A histidine flanked by a tyrosine and several arginines marks this site on the target, a ribonuclease domain-containing protein from Gammaproteobacteria. The site consists mostly of loops, and the design facing it is a helical minibinder of 94 residues.

Target sequence: AARAAGSDQRDGLPGFLPAEARQTIALIQHGGPFPHRQDGTTFGNREQRLPQRPRGYYREYTVDTPGASNRGARRIITGGDPPQAWYYTDDHYDSFRSFTVPAPGERP

Starting binder sequence: QPITLDEAIQILRSIRFKGDNARTAQQIIQFLQRAKNGQLSNEQIRRRSFRQLYKLRDLSEAIEDSIGVTEEQVEQFIRDVERAIEEQRRRQQQ

Here is the predicted structure of the unmutated complex.
Amino acid sequence: AARAAGSDQRDGLPGFLPAEARQTIALIQHGGPFPHRQDGTTFGNREQRLPQRPRGYYREYTVDTPGASNRGARRIITGGDPPQAWYYTDDHYDSFRSFTVPAPGERP
Amino acid sequence: QPITLDEAIQILRSIRFKGDNARTAQQIIQFLQRAKNGQLSNEQIRRRSFRQLYKLRDLSEAIEDSIGVTEEQVEQFIRDVERAIEEQRRRQQQ
Repeated sequence: AARAAGSDQRDGLPGFLPAEARQTIALIQHGGPFPHRQDGTTFGNREQRLPQRPRGYYREYTVDTPGASNRGARRIITGGDPPQAWYYTDDHYDSFRSFTVPAPGERP
Repeated sequence: QPITLDEAIQILRSIRFKGDNARTAQQIIQFLQRAKNGQLSNEQIRRRSFRQLYKLRDLSEAIEDSIGVTEEQVEQFIRDVERAIEEQRRRQQQ
């Protein structure tokens, strides 16, 4: 069908993001608090699947996987501080899709 | 003293992981054993090692809970494993 199940794009975020990713984005823009101690730590990009940047440029955050007993495979990676680049993976860092995030606060 | 790959394997085997964590731990152990035994090329170690370290980091809470160590101690263990993997790779390249 033309209206695929998934996302509400009225918030300016792409349809491939699950609702849990939208929640994580809000936490990142708010500065936390985050549910996992790994959230907000440096992502090294050691497999070079993202553009090459100095160490410390990328940070990673857990995106909840409903029903999982562990952190699952979903992550958001940000680049820059404040974040200027955004990437999503649902396969545990094997591939990433880039996206943009609108400035916070319009029509709260 | 930095730990060896054999010591890392022994620590992981001493922990009874449950569910999906058990599968993840076994994947990591198998990788470390093959690397330790010279059964992986430098390219295989390079390509696969960061993925295994990501998996090991996902086990952090289970490791802390099972053997009663701190978050800092688990982070140090992960870095020690990374160093051991890199040392194996460098020795194979010489």

Every structure and change in binding described here comes from a model's prediction of the interface, not from measurement.

At the start, the binder's third helix makes most of the contacts. Its Asp58 meets that histidine, target His92, while its Tyr54 rests on target Phe43 and Tyr93 and its Phe50 on target Arg46 and Glu47. From the fourth helix, binder Glu71 and Glu82 pair with target Arg37 and Arg46, respectively.

Carrying Asp58Ser, the binder is predicted to bind far worse than the starting design, which remains the running best. Binder Asp58 forms salt bridges with target Arg71 and Arg75 and a hydrogen bond with His92. With serine there, the model cannot place the binder reliably. A short, neutral side chain probably leaves this cluster of positive charge without the partner it needs.

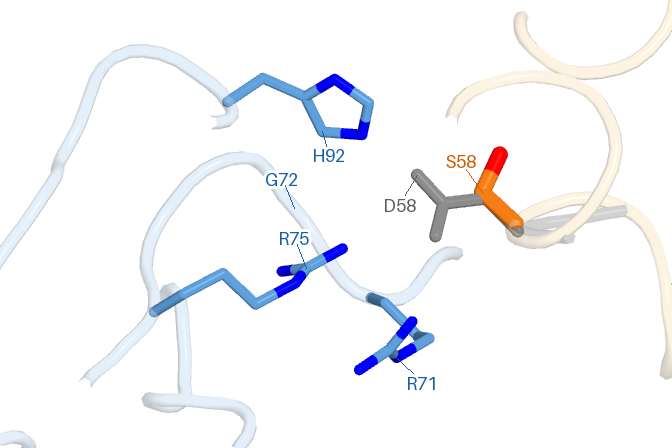
Asp58Ser is laid onto the earlier design's pose, with the old side chain in gray, the new one in orange and target Arg71, Gly72, Arg75 and His92 in blue. Each close-up shows one of several predicted models, with close polar atoms joined by dashes; a bond that most other predictions lack is treated as absent in the text.

For the Arg57Lys mutant, we'd expect binding to be much stronger than the running best's. On the third helix, binder Arg57 lies against target Gln38 and hydrogen-bonds to it through the backbone. Lysine keeps this and adds a salt bridge with target Glu60, along with hydrogen bonds to target Thr41 and the backbone of Thr42. Binder Arg51 also gains a salt bridge with target Glu47. Since the charge is unchanged, the likely explanation is fit: lysine's compact amine can enter a polar niche that arginine's broad tip does not reach. This mutant becomes the running best.

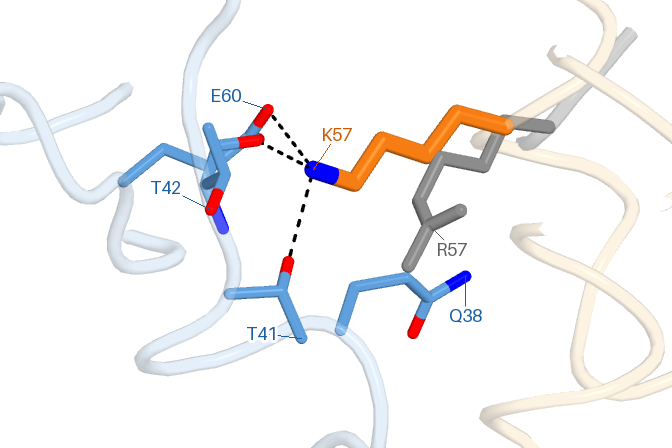
Arg57Lys is shown with target Gln38, Thr41, Thr42 and Glu60.

Assessed for binding to the target, the Ser60Thr mutant is predicted to bind much less strongly than the running best. Binder Ser60, on the third helix, hydrogen-bonds to target Gln38. Threonine merely presses against that residue, and binder Glu61 loses its own contact with it. The extra methyl group may crowd the glutamine and turn the hydroxyl away. Serine stays.

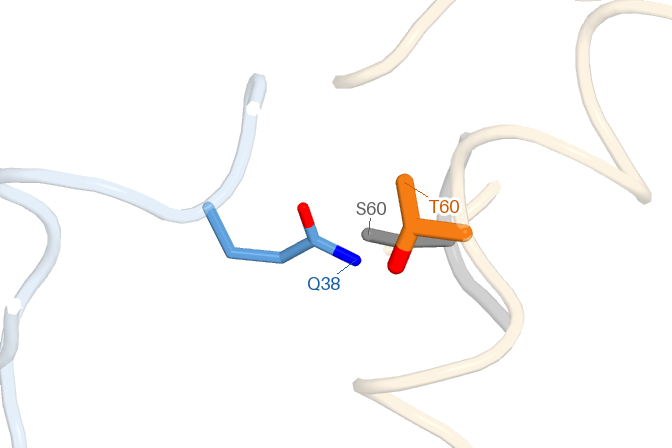
Ser60Thr is shown beside target Gln38.

The mutant with Asp20Tyr and Leu53Asp behaves in the model as a severely compromised binder. In the running best, Asp20 on the second helix hydrogen-bonds to target Ser69, and Leu53 on the third leans on target Arg46. The mutant has no dependable docked arrangement. A bulky ring at position 20 or a charge in place of the nonpolar leucine could be responsible, but their effects cannot be separated. Neither is kept.

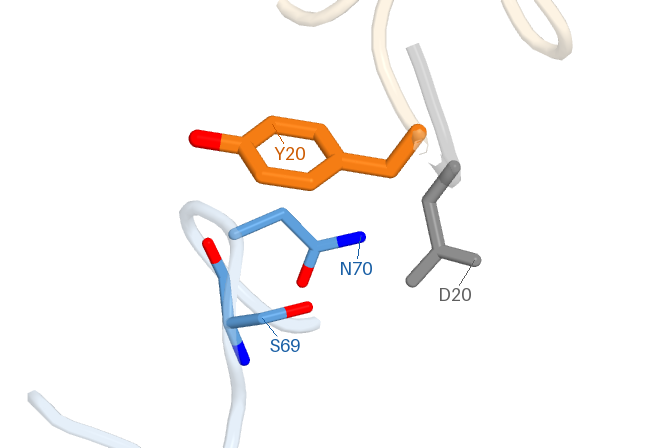
Asp20Tyr is laid onto the earlier design's pose near target Ser69 and Asn70.

Carrying Arg23Lys, Arg51Lys and Glu71Phe, the binder is predicted to bind better than the running best. Binder position 23 has no lasting contact with the target either way. At position 51, lysine keeps a hydrogen bond to the backbone of target His92 and forms a salt bridge with target Asp94 in place of Glu47. Binder Glu71 by now only grazes target Arg37 and Thr41, whereas phenylalanine settles against Arg37 and Gln38. An aromatic face suits the flat ends of such side chains, though the gain cannot be assigned to any one mutation. All three are carried forward.

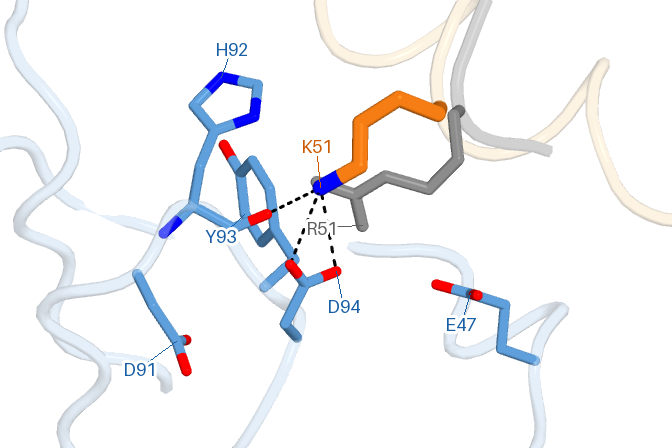
Arg51Lys is shown with target Glu47, His92, Tyr93 and Asp94.

For the mutant with Phe50Ala and Glu64Met, we'd expect stronger binding than the running best's. Both sit on the third helix. Alanine still touches target Arg46 and Glu47, as the ring does, while methionine gives up a salt bridge with target Arg37 and only brushes it. Elsewhere, binder Leu53 comes against target Arg46, and binder Lys51 gains a salt bridge with target Glu47 while nearing the like charge of Arg49. A smaller residue at position 50 may let the helix seat differently, but neither mutation is tested alone. Both join the running best.

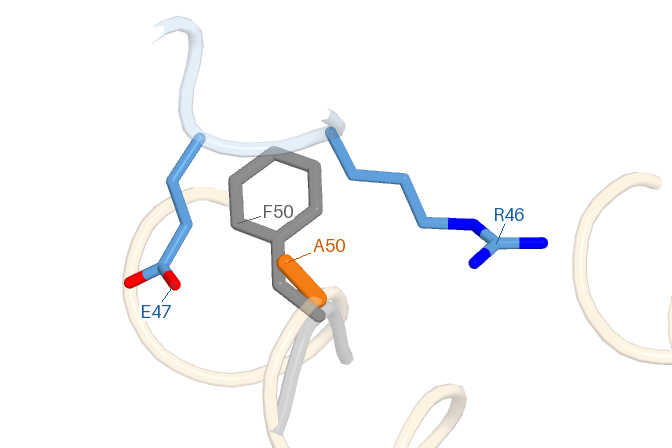
Phe50Ala is shown against target Arg46 and Glu47.

When binding is modelled for the mutant with Lys51Tyr and Glu82Tyr, it comes out far weaker than the running best's. Binder Lys51 pairs with target Glu47 and Asp94, whereas tyrosine there hardly reaches target His92. At binder position 82, a salt bridge with target Arg46 gives way to simple packing. Each mutation removes a charge that complements the target, which plausibly explains the loss, though their shares are unknown. Both are dropped.

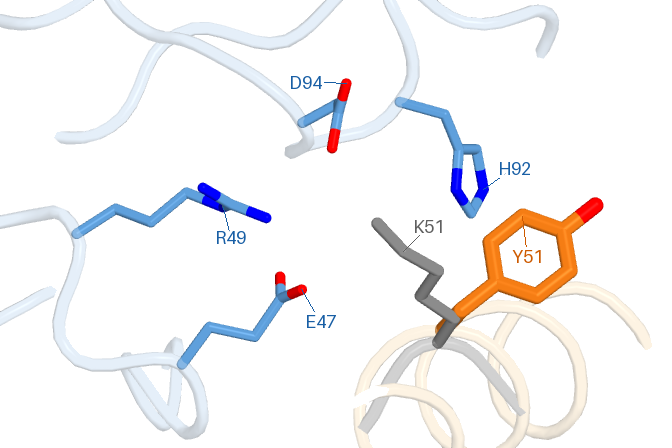
Lys51Tyr is shown with target Glu47, Arg49, His92 and Asp94.

The mutant with Ile3Val, Lys18Glu and Ala35Val behaves in the model much like the running best. Binder positions 3 and 18 lie in loops and position 35 in the second helix. None engages the target steadily before or after, which may be why even a charge reversal passes unnoticed. The running best is unchanged.

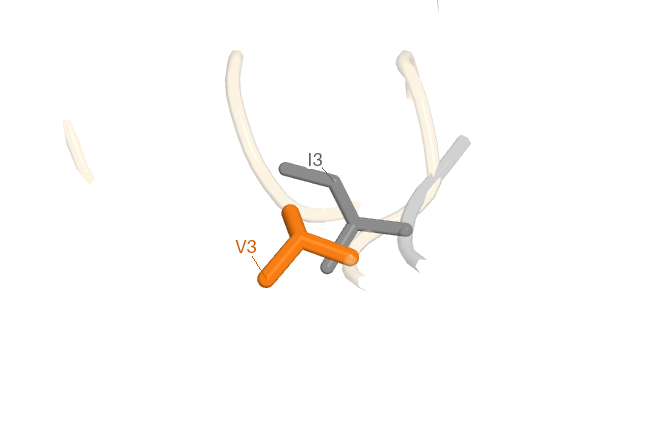
Ile3Val is shown with no target residue close enough to draw.

Carrying Ile3Val, Thr24Asp and Arg89Ile, the binder is predicted to bind like the running best. These positions, in a loop, the second helix and the fourth helix, stay out of regular contact with the target. The binder becomes more negative, but that seems to offer an arginine-rich site little without direct pairing. None is adopted.

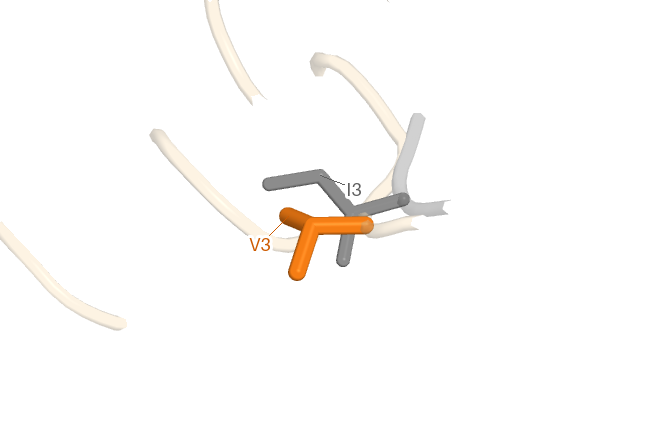
Ile3Val is shown in this mutant, with no target residue within drawing range.

For Thr24Asp alone, we'd expect binding on par with the running best's. Neither side chain holds a contact with the target. Binder Glu61 loses its packing and backbone hydrogen bond with target Arg37, which suggests that those contacts contribute little. Threonine stays.

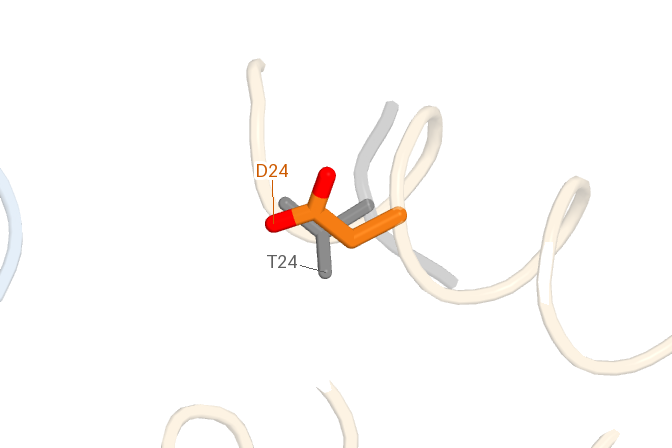
Thr24Asp is shown with no target residue near enough to include.

Assessed in the model, the mutant with Gln33Glu and Arg79Glu binds about as strongly as the running best. Binder position 33, on the second helix, makes no persistent contact. On the fourth helix, binder Arg79 sits near the like charge of target Arg55, and glutamate turns that encounter into a salt bridge. The contacts look more favorable and do not explain the flat outcome. Neither mutation is kept.

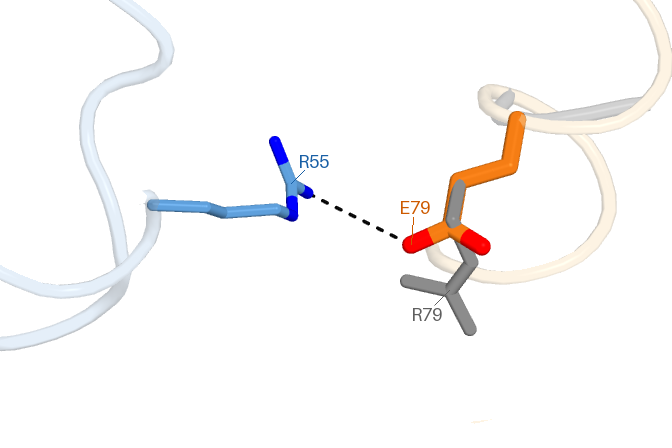
Arg79Glu is shown beside target Arg55.

The single mutant Arg79Glu behaves as a binder predicted to be equivalent to the running best. The salt bridge with target Arg55 forms again, so Gln33Glu is unlikely to be masking a benefit in the double mutant. Water may screen this charge pair enough to make it unimportant. Arginine stays.

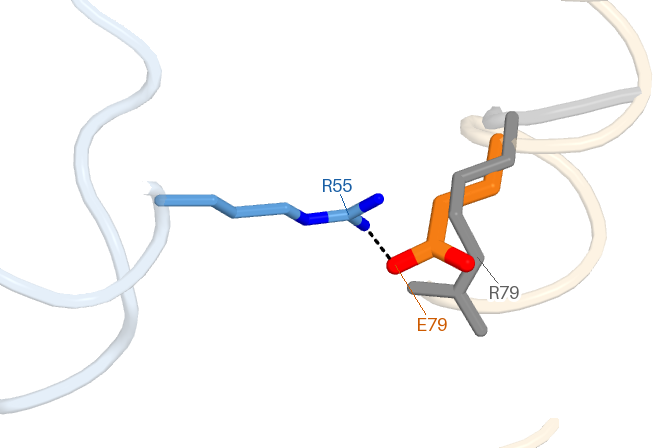
Arg79Glu, as a single mutation, is shown with target Arg55.

Carrying Asp20His, Leu53Val and Glu61Lys, the binder is predicted to bind far worse than the running best. Beforehand, binder Asp20 skims target Ser69 and Asn70, Leu53 rests on target Arg46, and Glu61 lies along target Arg37 and hydrogen-bonds to its backbone. Afterward, the model finds no convincing placement. Lysine could be repelled by Arg37, but positions 20 and 53 also change in an earlier mutant that fails to dock, so any of the three could be at fault. All are discarded.

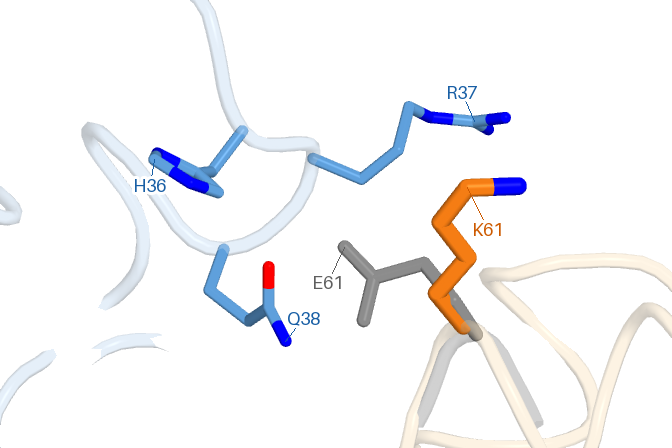
Glu61Lys is shown with target His36, Arg37 and Gln38.

For the mutant with Asp58Gln, Ser60Glu and Ile78Asp, we'd expect weaker binding than the running best's. Binder Gln58 hydrogen-bonds to target Arg75 and the backbone of Gly72, but lacks aspartate's salt bridges and its bond to His92. The binder's new Glu60 hydrogen-bonds to target Gln38, while position 78 on the fourth helix loses a faint contact with target Arg46. Binder Lys57 also loses its bonds to target Gln38, Thr42 and Glu60. As with Asp58Ser, removing the charge at position 58 is a likely cause, though it is not isolated here. The running best stands.

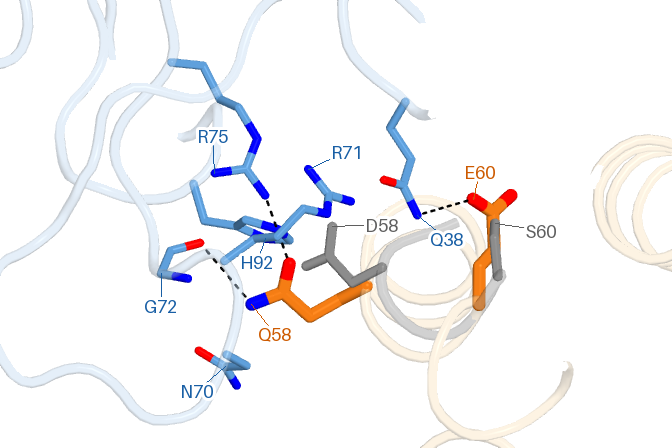
Asp58Gln and Ser60Glu are shown with target Gln38, Arg71, Gly72, Arg75 and His92.

When binding is modelled for the mutant with Ala35Val, Lys55Leu and Glu86Lys, it is about as strong as the running best's. Binder positions 35 and 86 have no stable partner on the target. On the third helix, leucine sits against target His92, which Lys55 only just reaches. Binder Lys51 meanwhile trades its salt bridge with target Glu47 for hydrogen bonds to His92 and leaves the vicinity of target Arg49. None of the mutations is carried forward.

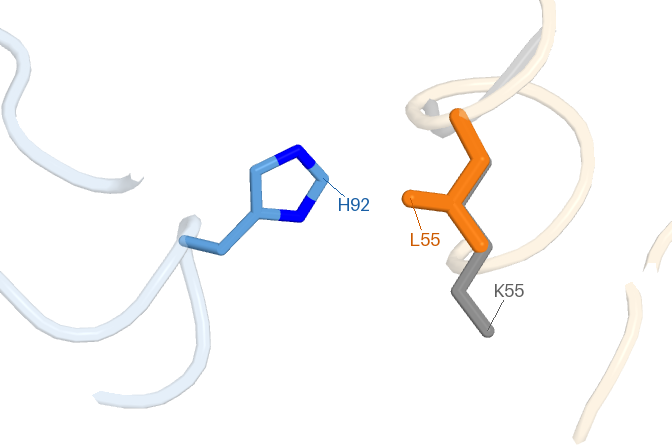
Lys55Leu is shown beside target His92.

Lys55Leu by itself behaves in the model as an equal of the running best. The same packing against target His92 and the same shift of binder Lys51 appear, tying both to this mutation. The gains and losses may simply cancel, and lysine is retained.

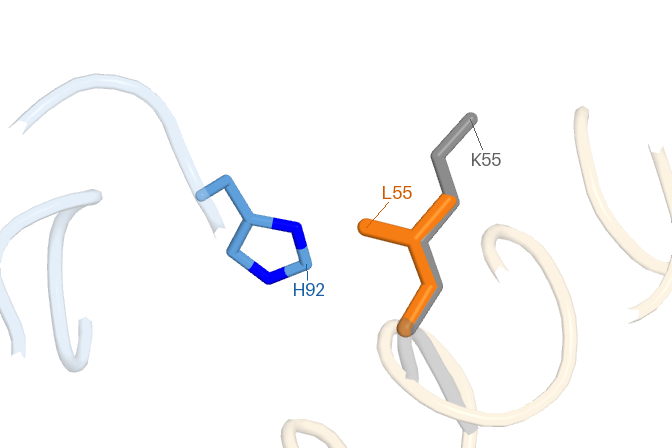
Lys55Leu, as a single mutation, is shown with target His92.

Carrying Asp6Glu, the binder is predicted to bind like the running best. This first-helix mutation keeps the charge and lengthens a side chain that has no settled contact with the target. Binder Glu61 stops lying against target Arg37, at no evident cost. The mutation is not kept.

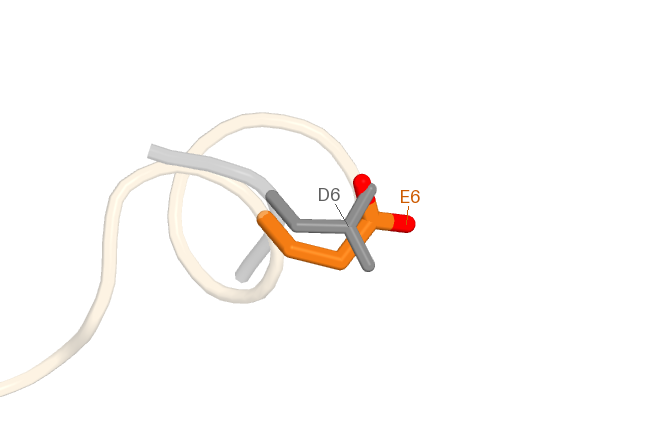
Asp6Glu is shown with no target residue close enough to draw.

For the Gln33Glu mutant, we'd expect binding on par with the running best's. Neither the amide nor the acid engages the target from this second-helix position, and binder Glu61 again loses its packing with target Arg37 without apparent effect. Glutamine stays.

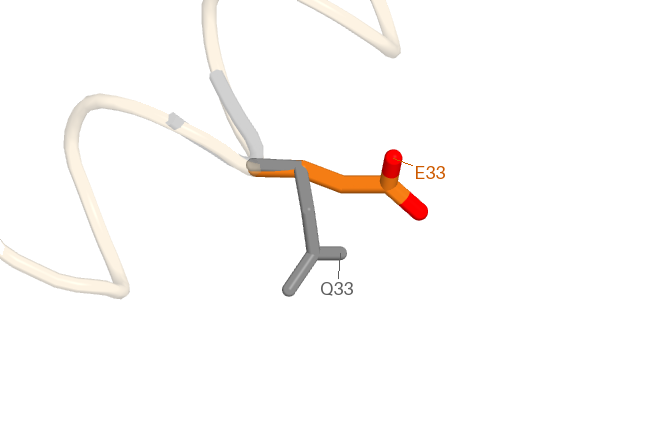
Gln33Glu is shown with no target residue within drawing range.

The best design overall carries Arg23Lys, Phe50Ala, Arg51Lys, Arg57Lys, Glu64Met and Glu71Phe. It is predicted to bind far better than the starting design, and its interface is modelled with confidence.

Final binder sequence: QPITLDEAIQILRSIRFKGDNAKTAQQIIQFLQRAKNGQLSNEQIRRRSAKQLYKLKDLSEAIMDSIGVTFEQVEQFIRDVERAIEEQRRRQQQ

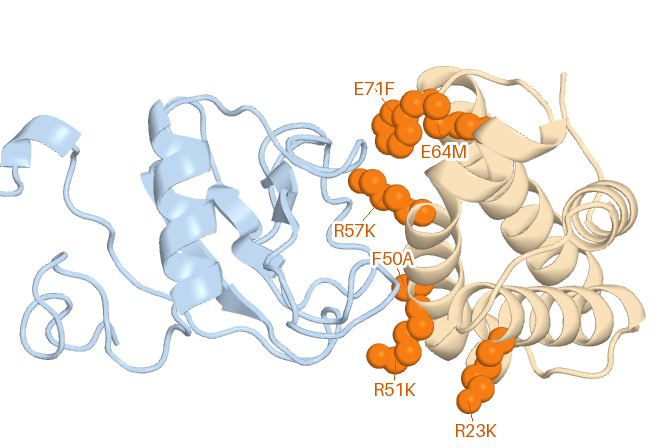
The whole final complex is shown with the target in pale blue, the binder in pale orange and the side chains that differ from the start as orange spheres.

The predictions favor a binder whose third helix places particular charges precisely. The clearest cases are aspartate at position 58, facing target Arg71, Arg75 and His92, and lysine rather than arginine at 57, reaching target Thr41, Thr42 and Glu60. Binder position 60 does best with a small serine beside target Gln38. Binder Tyr54 lies against target Phe43, Arg46 and Tyr93, although no mutation tests its importance.

Evidence from combined mutations is less direct. It favors lysine at binder position 51 for target Glu47 and Asp94, and phenylalanine at 71 against target Arg37, Gln38 and Thr41. Around target Arg46, it favors a binder with alanine at 50, leucine at 53 and glutamate at 82. Methionine at 64 accompanies a gain while making little contact.

The predictions argue against neutralizing binder Asp58, branching the side chain at 60, replacing the charges at 51 and 82 together with tyrosines, or changing Asp20 and Leu53 together. They show little to gain from a salt bridge at 79, extra packing at 55, or added negative charge away from the interface.